# Side-chain substitutions in a minibinder against an *Oceanicaulis* response regulator

The target was a response regulator from an unclassified *Oceanicaulis*.

Target sequence: MTQSILFVEDDATDRMFLKLSLDDSNLDVEASYCEDGVQALEYLRSHEPPDLIVTDLSMPGMDGVELTQTLKSDESYCGIPVLMLSTSNNRSDVRRFYGKAGNAYIRKPDSPDGYQMVLSEISRFWFSVAESGA

Starting binder sequence: MKLEELFAPGELEKIRDFVMKRVLKEVPEEKRNISKEELKELVKSPEYKDLFLYKYKRIVNFLIQFRVKKKLSQ

The two are predicted to dock like this:
């Protein structure tokens, strides 16, 4: 069964890196892309819920922590794992995310091998190992 | 392996143009109404040169690594 991931990423370069890396992978994943938290919420109301949500931290309007809080407070979406993929390793940002029931905070890679590793590991864990409410 | 061999003719210029537009988004909104030639000078200025180079190298280096990896797997 093909698993689905919603990526929420406002930077066109980072979206390109995700798309290239996922297309080159052997992962059986359907990916969708939103540019900010508001767009992500609109997407969720008009589509079947994804199996996993991966969000950036710094986005205009609703940032990734605010998005996480909103999703985890909504009975329709609170079971979907929400992962952060961010260049920030600031301990305050990490703690803030987990404090809103975020499921994993991941440092954004800067190479194709790094993206392949992250995509492979999150897919293996959340689609094969972890039990989720998605 | 040469840089020219990994990129189509004109592709690096298109990447440069893309990055200039990304740098322009970091300029205060009231100062963004400038010509392409003015933007070319802006990204060479001390204020924006390092930001431009960082964004440009980030894309080019990623594509180099990606395309080299893809060729080696063929």
């Amino acid at each position: 069964m093909t698993q689905s991931i919603l990526f929420v990423e406002d930077d066109a370069t980072d979206r390109m890196f995700l798309k290239l890396s996922l297309d080159d992978s052997n992962l059986d994943v359907e990916a969708s892309y939103c540019e900010d938290g508001v767009q992500a919420l609109e997407y969720l109301r008009s589509h079947e819920p994804p199996d996993l949500i991966v969000t950036d931290l710094s986005m205009p309007g609703m940032d990734g922590v605010e998005l996480t809080q909103t999703l985890k407070s909504d009975e329709s979406y609170c079971g979907i794992p929400v992962l952060m993929l961010s260049t920030s390793n600031n301990r305050s940002d990490v703690r803030r995310f987990y404090g809103k029931a975020g499921n994993a905070y991941i440092r954004k890679p800067d190479s194709p091998d790094g993206y392949q590793m992250v995509l492979s590991e999150i897919s293996r864990f959340w689609f094969s190992v972890a039990e989720s409410g998605a | 392996m040469k840089l020219e061999e990994l990129f189509a003719p004109g592709e690096l210029e298109k990447i440069r143009d893309f990055v200039m537009k990304r740098v322009l988004k970091e300029v205060p909104e009231e100062k963004r109404n400038i010509s392409k030639e003015e933007l070319k000078e802006l990204v060479k200025s001390p204020e924006y040169k390092d930001l431009f180079l960082y964004k440009y190298k980030r894309i080019v280096n990623f594509l180099i690594q990606f395309r080299v990896k893809k060729k080696l797997s063929q």

All complexes were modelled, and the binding outcomes drawn from them are predictions rather than measurements.

## Round 1: Q65S

On first assessment, Q65S appeared to weaken predicted binding. Gln65, in binder helix 3, rested against target Pro112, as did serine. The shorter side chain may have covered the proline ring less well, but the contacts gave no clear explanation. The starting design remained the running best.

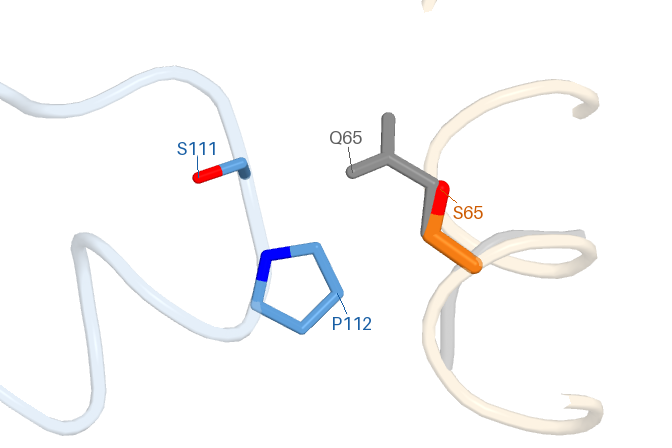
Q65S, with the old side chain in gray, the new in orange, and target Ser111 and Pro112 in blue. Dashes in these pictures mark polar contacts in a single prediction; the discussion ignores those that don't recur across predictions.

## Round 2: F18Y

With F18Y, modelled binding improved. Phe18, in binder helix 1, had packed against target Ala12. Tyrosine kept that contact, reached target Thr13, and hydrogen-bonded to Asp11 and the Ala12 backbone. Binder Arg22 also gained a salt bridge to target Asp10, and binder Arg58 a hydrogen bond to the backbone of target Pro109. These polar additions may together have supplied the benefit, and the swap was carried forward.

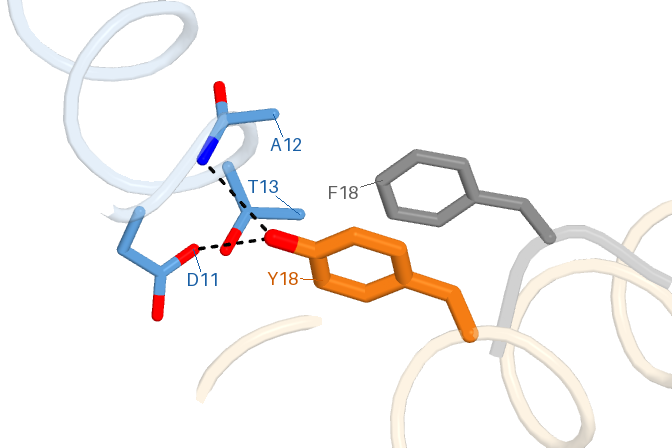
F18Y beside target Asp11, Ala12 and Thr13.

## Round 3: E5D

The finding for E5D was that predicted binding held steady. Neither acidic side chain made lasting contact with the target from this binder loop, so shortening it presumably mattered little. The swap was not kept.

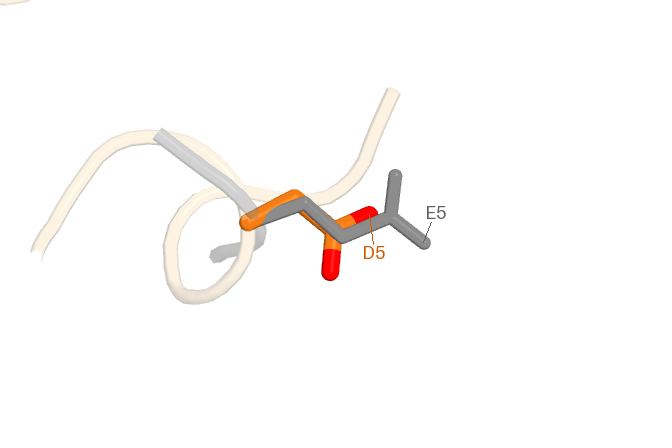
E5D, with no target residue near enough to draw.

## Round 4: L12F/Y18F/S45T

Computed binding by the L12F/Y18F/S45T variant resembled that of the running best. Binder positions 12, in helix 1, and 45, in a loop, had no persistent target contact before or after. Restoring Phe18 removed the tyrosine's hydrogen bonds, and binder Arg22 lost its salt bridges, while binder Ile59 gained packing against target Met16. The polar network thus appeared replaceable, perhaps by nonpolar contact. The F18Y design stayed in place.

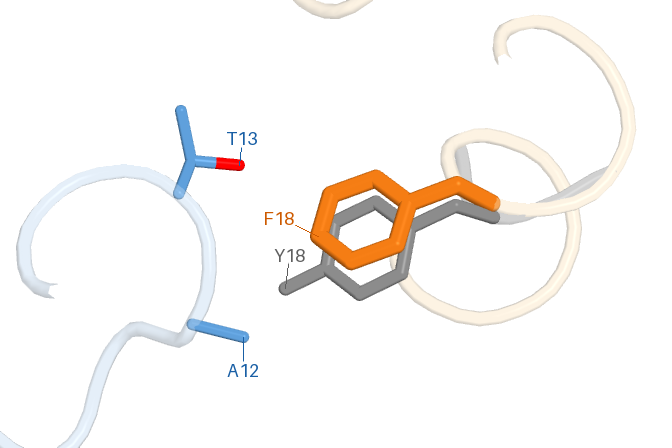
Y18F near target Ala12 and Thr13, with the old binder superimposed on the new pose.

## Round 5: Q65E

In brief, Q65E seemed to impair predicted binding. Glutamate still lay against target Pro112, but binder Arg58 lost its hydrogen bond to the backbone of target Pro109. A negative charge may have been unwelcome near target Asp110, although the earlier loss with serine suggested that charge was not the only consideration. Gln65 was retained.

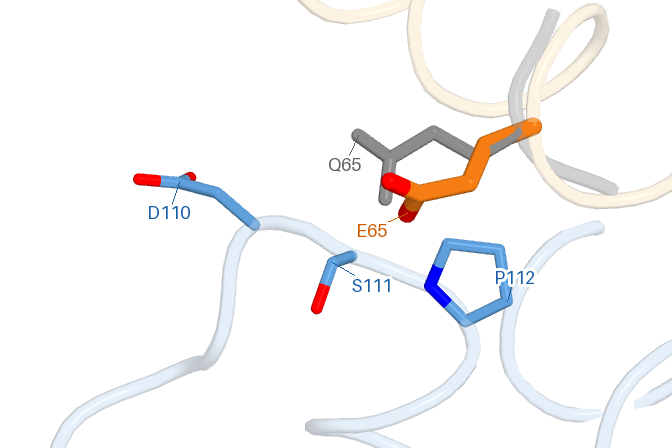
Q65E alongside target Asp110, Ser111 and Pro112.

## Round 6: R22D

As for R22D, modelled binding stayed about where it was. Arg22, in binder helix 1, had formed salt bridges with target Asp10 and Asp11, whereas aspartate placed a like charge beside Asp11. Binder Tyr18 also lost its hydrogen bonds. A new salt bridge from binder Arg58 to target Asp11 may have compensated, or the lost contacts may have contributed little. The swap was not adopted.

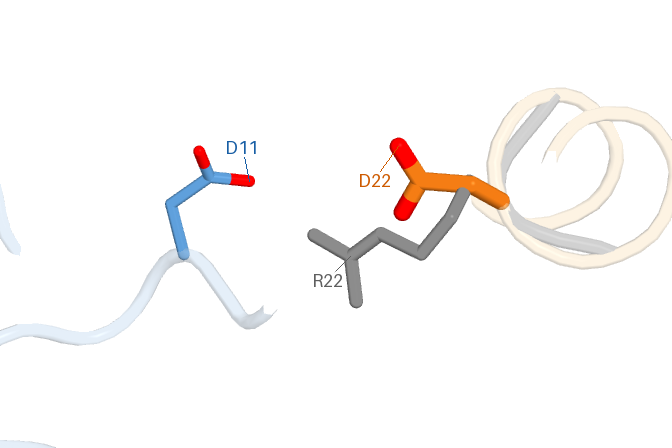
R22D near target Asp11, with the old binder overlaid on the new pose.

## Round 7: R58K

The result for R58K was a sharp deterioration in predicted binding. From binder helix 3, Arg58 had formed salt bridges with target Asp14 and Asp110, packed against Phe17, and hydrogen-bonded to Tyr115 and the Pro109 backbone. The lysine variant could not be placed reliably on the target and was discarded. Since charge was preserved, the site probably depended on arginine's reach and its flat guanidinium group, which donates hydrogen bonds in several directions.

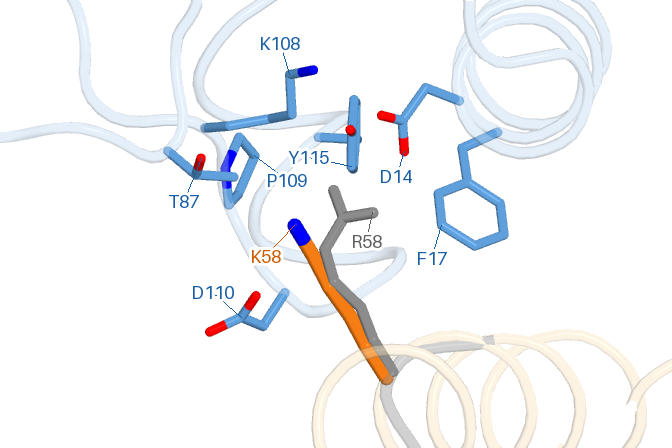
R58K superimposed on the earlier pose, among target residues including Asp14, Phe17, Pro109, Asp110 and Tyr115.

## Round 8: L63R

Predicted binding by the L63R variant fell far behind that of the running best. Leu63, in binder helix 3, had only grazed target Met16, yet arginine left no dependable model of the complex. So slight a contact did not explain the loss, though a long, charged side chain may have been hard to accommodate beside a nonpolar surface. Leucine was kept.

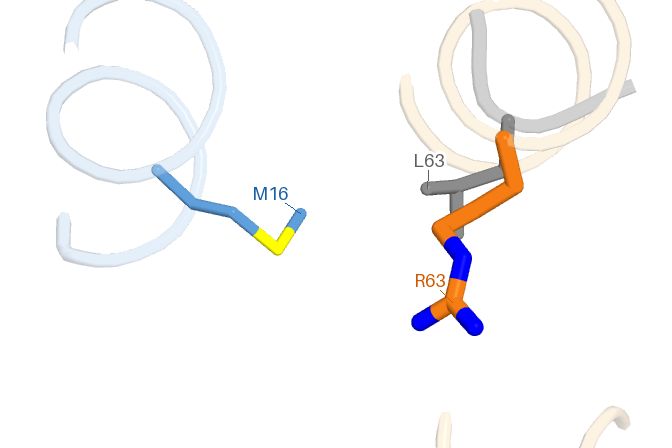
L63R near target Met16, with the variant overlaid on the earlier pose.

## Round 9: I59M

On assessment, I59M appeared to damage modelled binding severely. Ile59, in binder helix 3, had touched target Thr13 and Phe17, while methionine kept only Thr13. Binder Tyr18 exchanged its hydrogen bonds for one to the Thr13 backbone, and binder Arg58 approached the like charge of target Lys108. A compact, β-branched residue may have seated the helix better than flexible methionine. The swap was dropped.

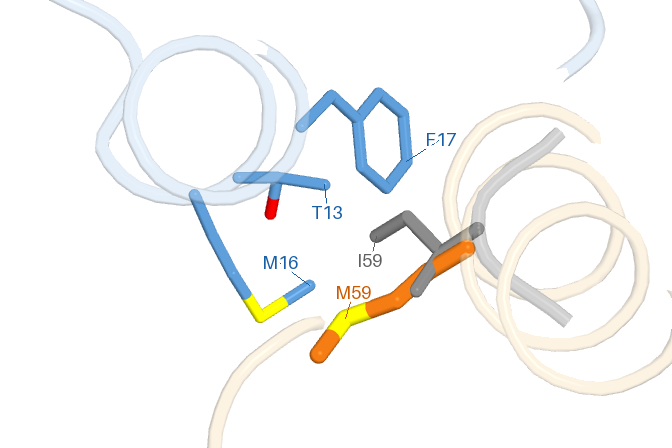
I59M beside target Thr13, Met16 and Phe17.

## Round 10: L51I/I59F/F62Y

With L51I/I59F/F62Y, predicted binding became much worse, and no credible bound arrangement emerged. Within binder helix 3, Leu51 had made no lasting target contact, Ile59 had met target Thr13 and Phe17, and Phe62 had nestled among target Phe17, Ser111, Pro112 and Tyr115. Extra bulk at position 59 or a hydroxyl at 62 could have disturbed this packing, but the effects could not be separated. None of the swaps was kept.

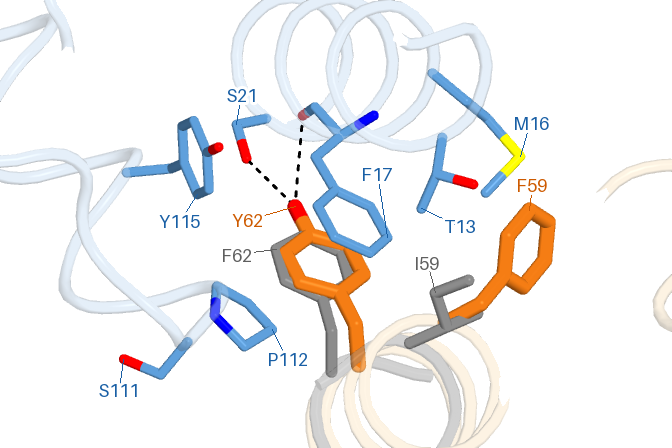
F62Y and I59F among target residues including Thr13, Met16, Phe17, Pro112 and Tyr115.

## Round 11: Y18F/R58Y/I59F

The outcome for Y18F/R58Y/I59F was a steep decline in computed binding. The variant lacked a trustworthy pose and was set aside. It removed the binder's Tyr18 hydroxyl and the Arg58 charge that had paired with target Asp14 and Asp110, while enlarging the residue facing target Thr13. Earlier single swaps made binder positions 58 and 59 the likelier causes, without distinguishing between them.

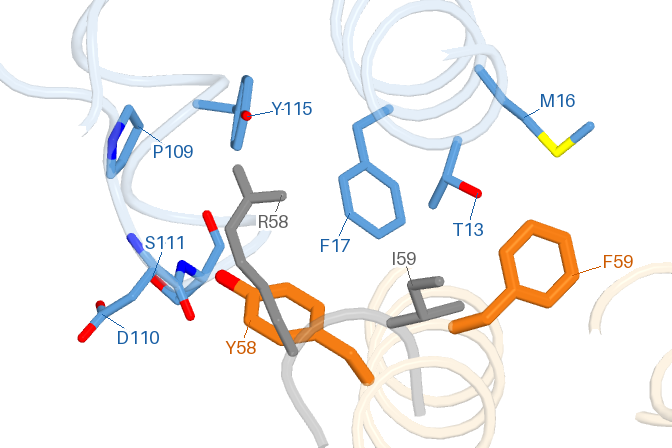
R58Y and I59F with target residues including Thr13, Phe17, Asp110 and Tyr115.

## Round 12: Y18F/R22Q/I59V

Predicted binding by the Y18F/R22Q/I59V variant surpassed that of the running best. Binder Phe18 gave up the tyrosine's hydrogen bonds but packed against target Ala12, Thr13 and Met16. Binder Gln22 lacked arginine's salt bridges and merely brushed Ala12 and Thr13, while binder Val59 kept Thr13 and traded target Phe17 for Met16. Binder Arg58 lost its links to target Pro109, Asp110 and Tyr115.

A better nonpolar fit around Met16 may have outweighed these losses, since exposed polar contacts must compete with water. No swap could be credited individually, and all three were carried forward.

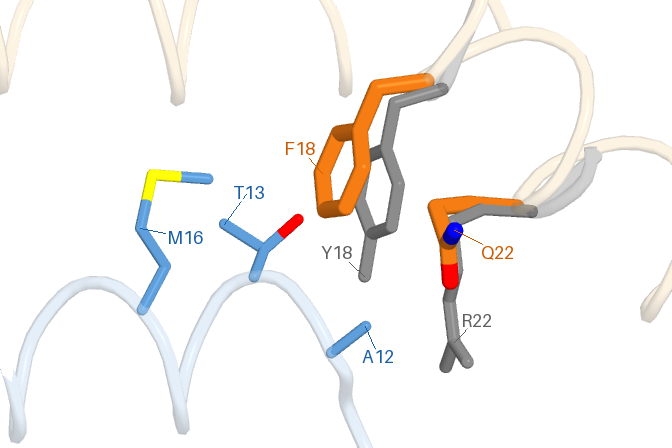
Y18F and R22Q near target Ala12, Thr13 and Met16, with the old binder superimposed on the new pose.

## Round 13: E4K/S45T/L63F

In short, E4K/S45T/L63F seemed to weaken modelled binding. Binder loop positions 4 and 45 formed no stable target contacts. Binder Leu63 had lightly touched target Leu20, and phenylalanine packed against both Met16 and Leu20. The added contact did not explain the decline, which might have reflected crowding by the ring or an indirect effect of the loop swaps. The running best was unchanged.

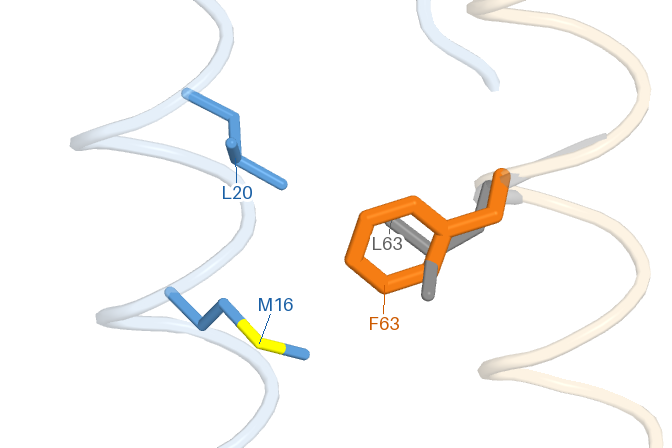
L63F beside target Met16 and Leu20.

## Round 14: F62L

In the case of F62L, predicted binding worsened greatly. Leucine kept contact with target Phe17, Ser111 and Tyr115 but exchanged Pro112 for Asp110, and the binder shifted. Binder Phe66 and Lys70 both lost target Asp24, and new contacts, including a salt bridge from binder Lys25 to target Asp10, did not compensate. The aromatic ring probably helped to position helix 3, and Phe62 was retained.

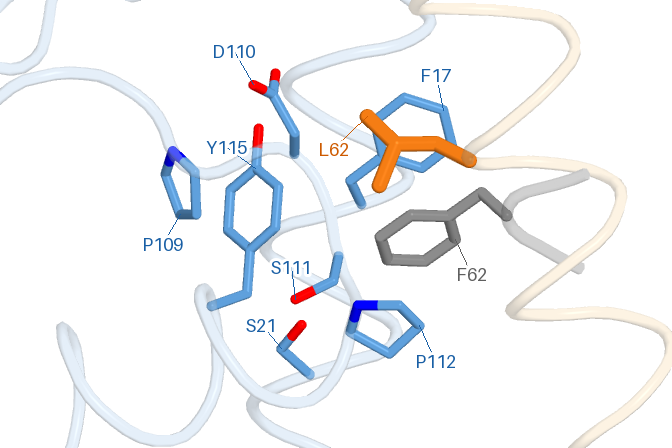
F62L among target residues including Phe17, Asp110, Ser111, Pro112 and Tyr115.

## Round 15: F62I

The conclusion for F62I was that computed binding deteriorated severely. With isoleucine replacing the ring that had lain among target Phe17, Pro112 and Tyr115, the binder found no convincing placement. As with leucine, hydrophobicity alone appeared insufficient, suggesting a need for a flat aromatic face. The swap was rejected.

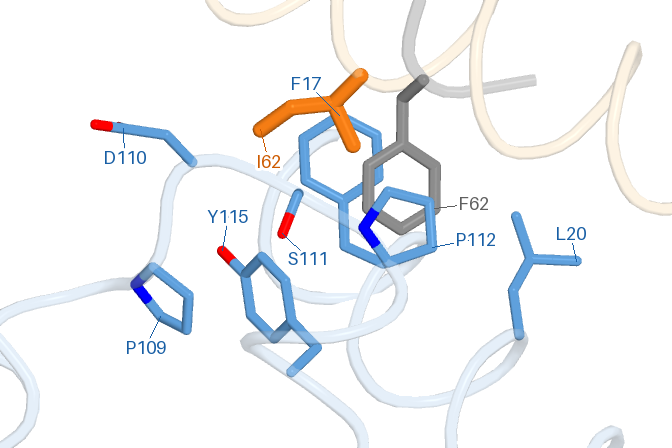
F62I with target residues including Phe17, Leu20, Pro112 and Tyr115.

## Round 16: S45T

Modelled binding by the S45T variant was comparable to that of the running best. Neither serine nor threonine engaged the target consistently from this binder loop, and the swap was not kept. Its neutrality pointed to E4K or L63F as the likelier source of the decline in round 13.

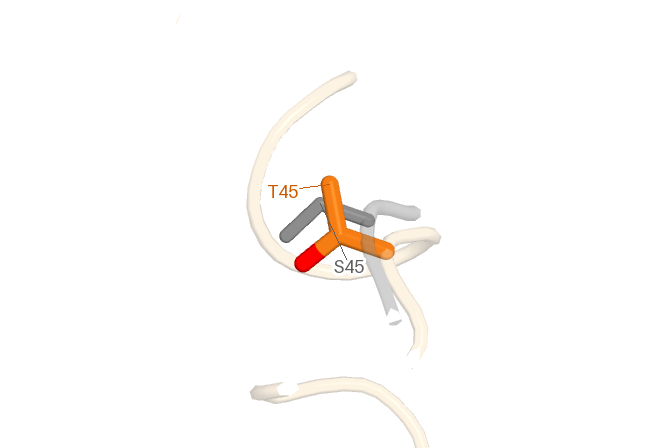
S45T, with no target residue close enough to be shown.

## The best design and what the target favored

The best design came from round 12, and its predicted binding far exceeded that of the start, with a confidently modelled interface. Because position 18 had reverted to phenylalanine, its net change was R22Q/I59V.

Final binder sequence: MKLEELFAPGELEKIRDFVMKQVLKEVPEEKRNISKEELKELVKSPEYKDLFLYKYKRVVNFLIQFRVKKKLSQ

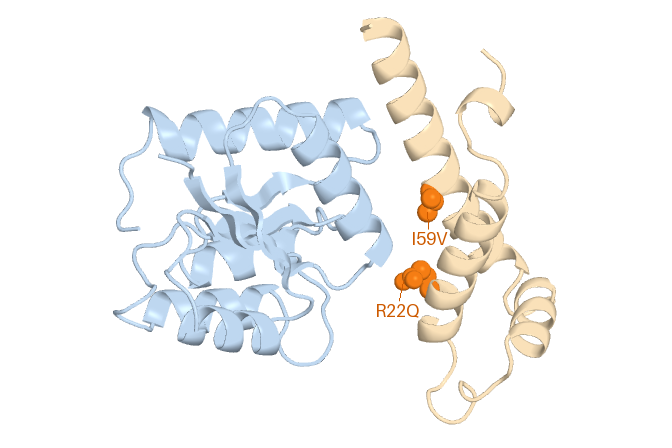
The final complex, with the target in pale blue, the binder in pale orange, and side chains differing from the start as orange spheres.

The predictions favored an interface carried by binder helix 3. At its centre were arginine at position 58, pairing with target Asp14 and lying against Phe17; a compact, β-branched residue at 59, with valine meeting target Thr13 and Met16; and phenylalanine at 62, among target Phe17, Ser111, Pro112 and Tyr115. Leucine was preferred at 63, and glutamine at 65 against target Pro112. Binder Phe66 packed against target Leu20, Asp24 and Pro112, while binder Lys69 and Lys70 paired with target Asp113 and Asp24 respectively, although these positions were never varied.

In binder helix 1, the best design placed an aromatic ring at 18 against target Ala12, Thr13 and Met16, and needed no salt bridge from 22. Conservative loop swaps offered no gain. The predictions argued against lysine at binder position 58, methionine at 59, leucine or isoleucine at 62, arginine at 63, and serine or glutamate at 65. Phenylalanine at 59 or 63 was also suspect, though it was tried only alongside other swaps.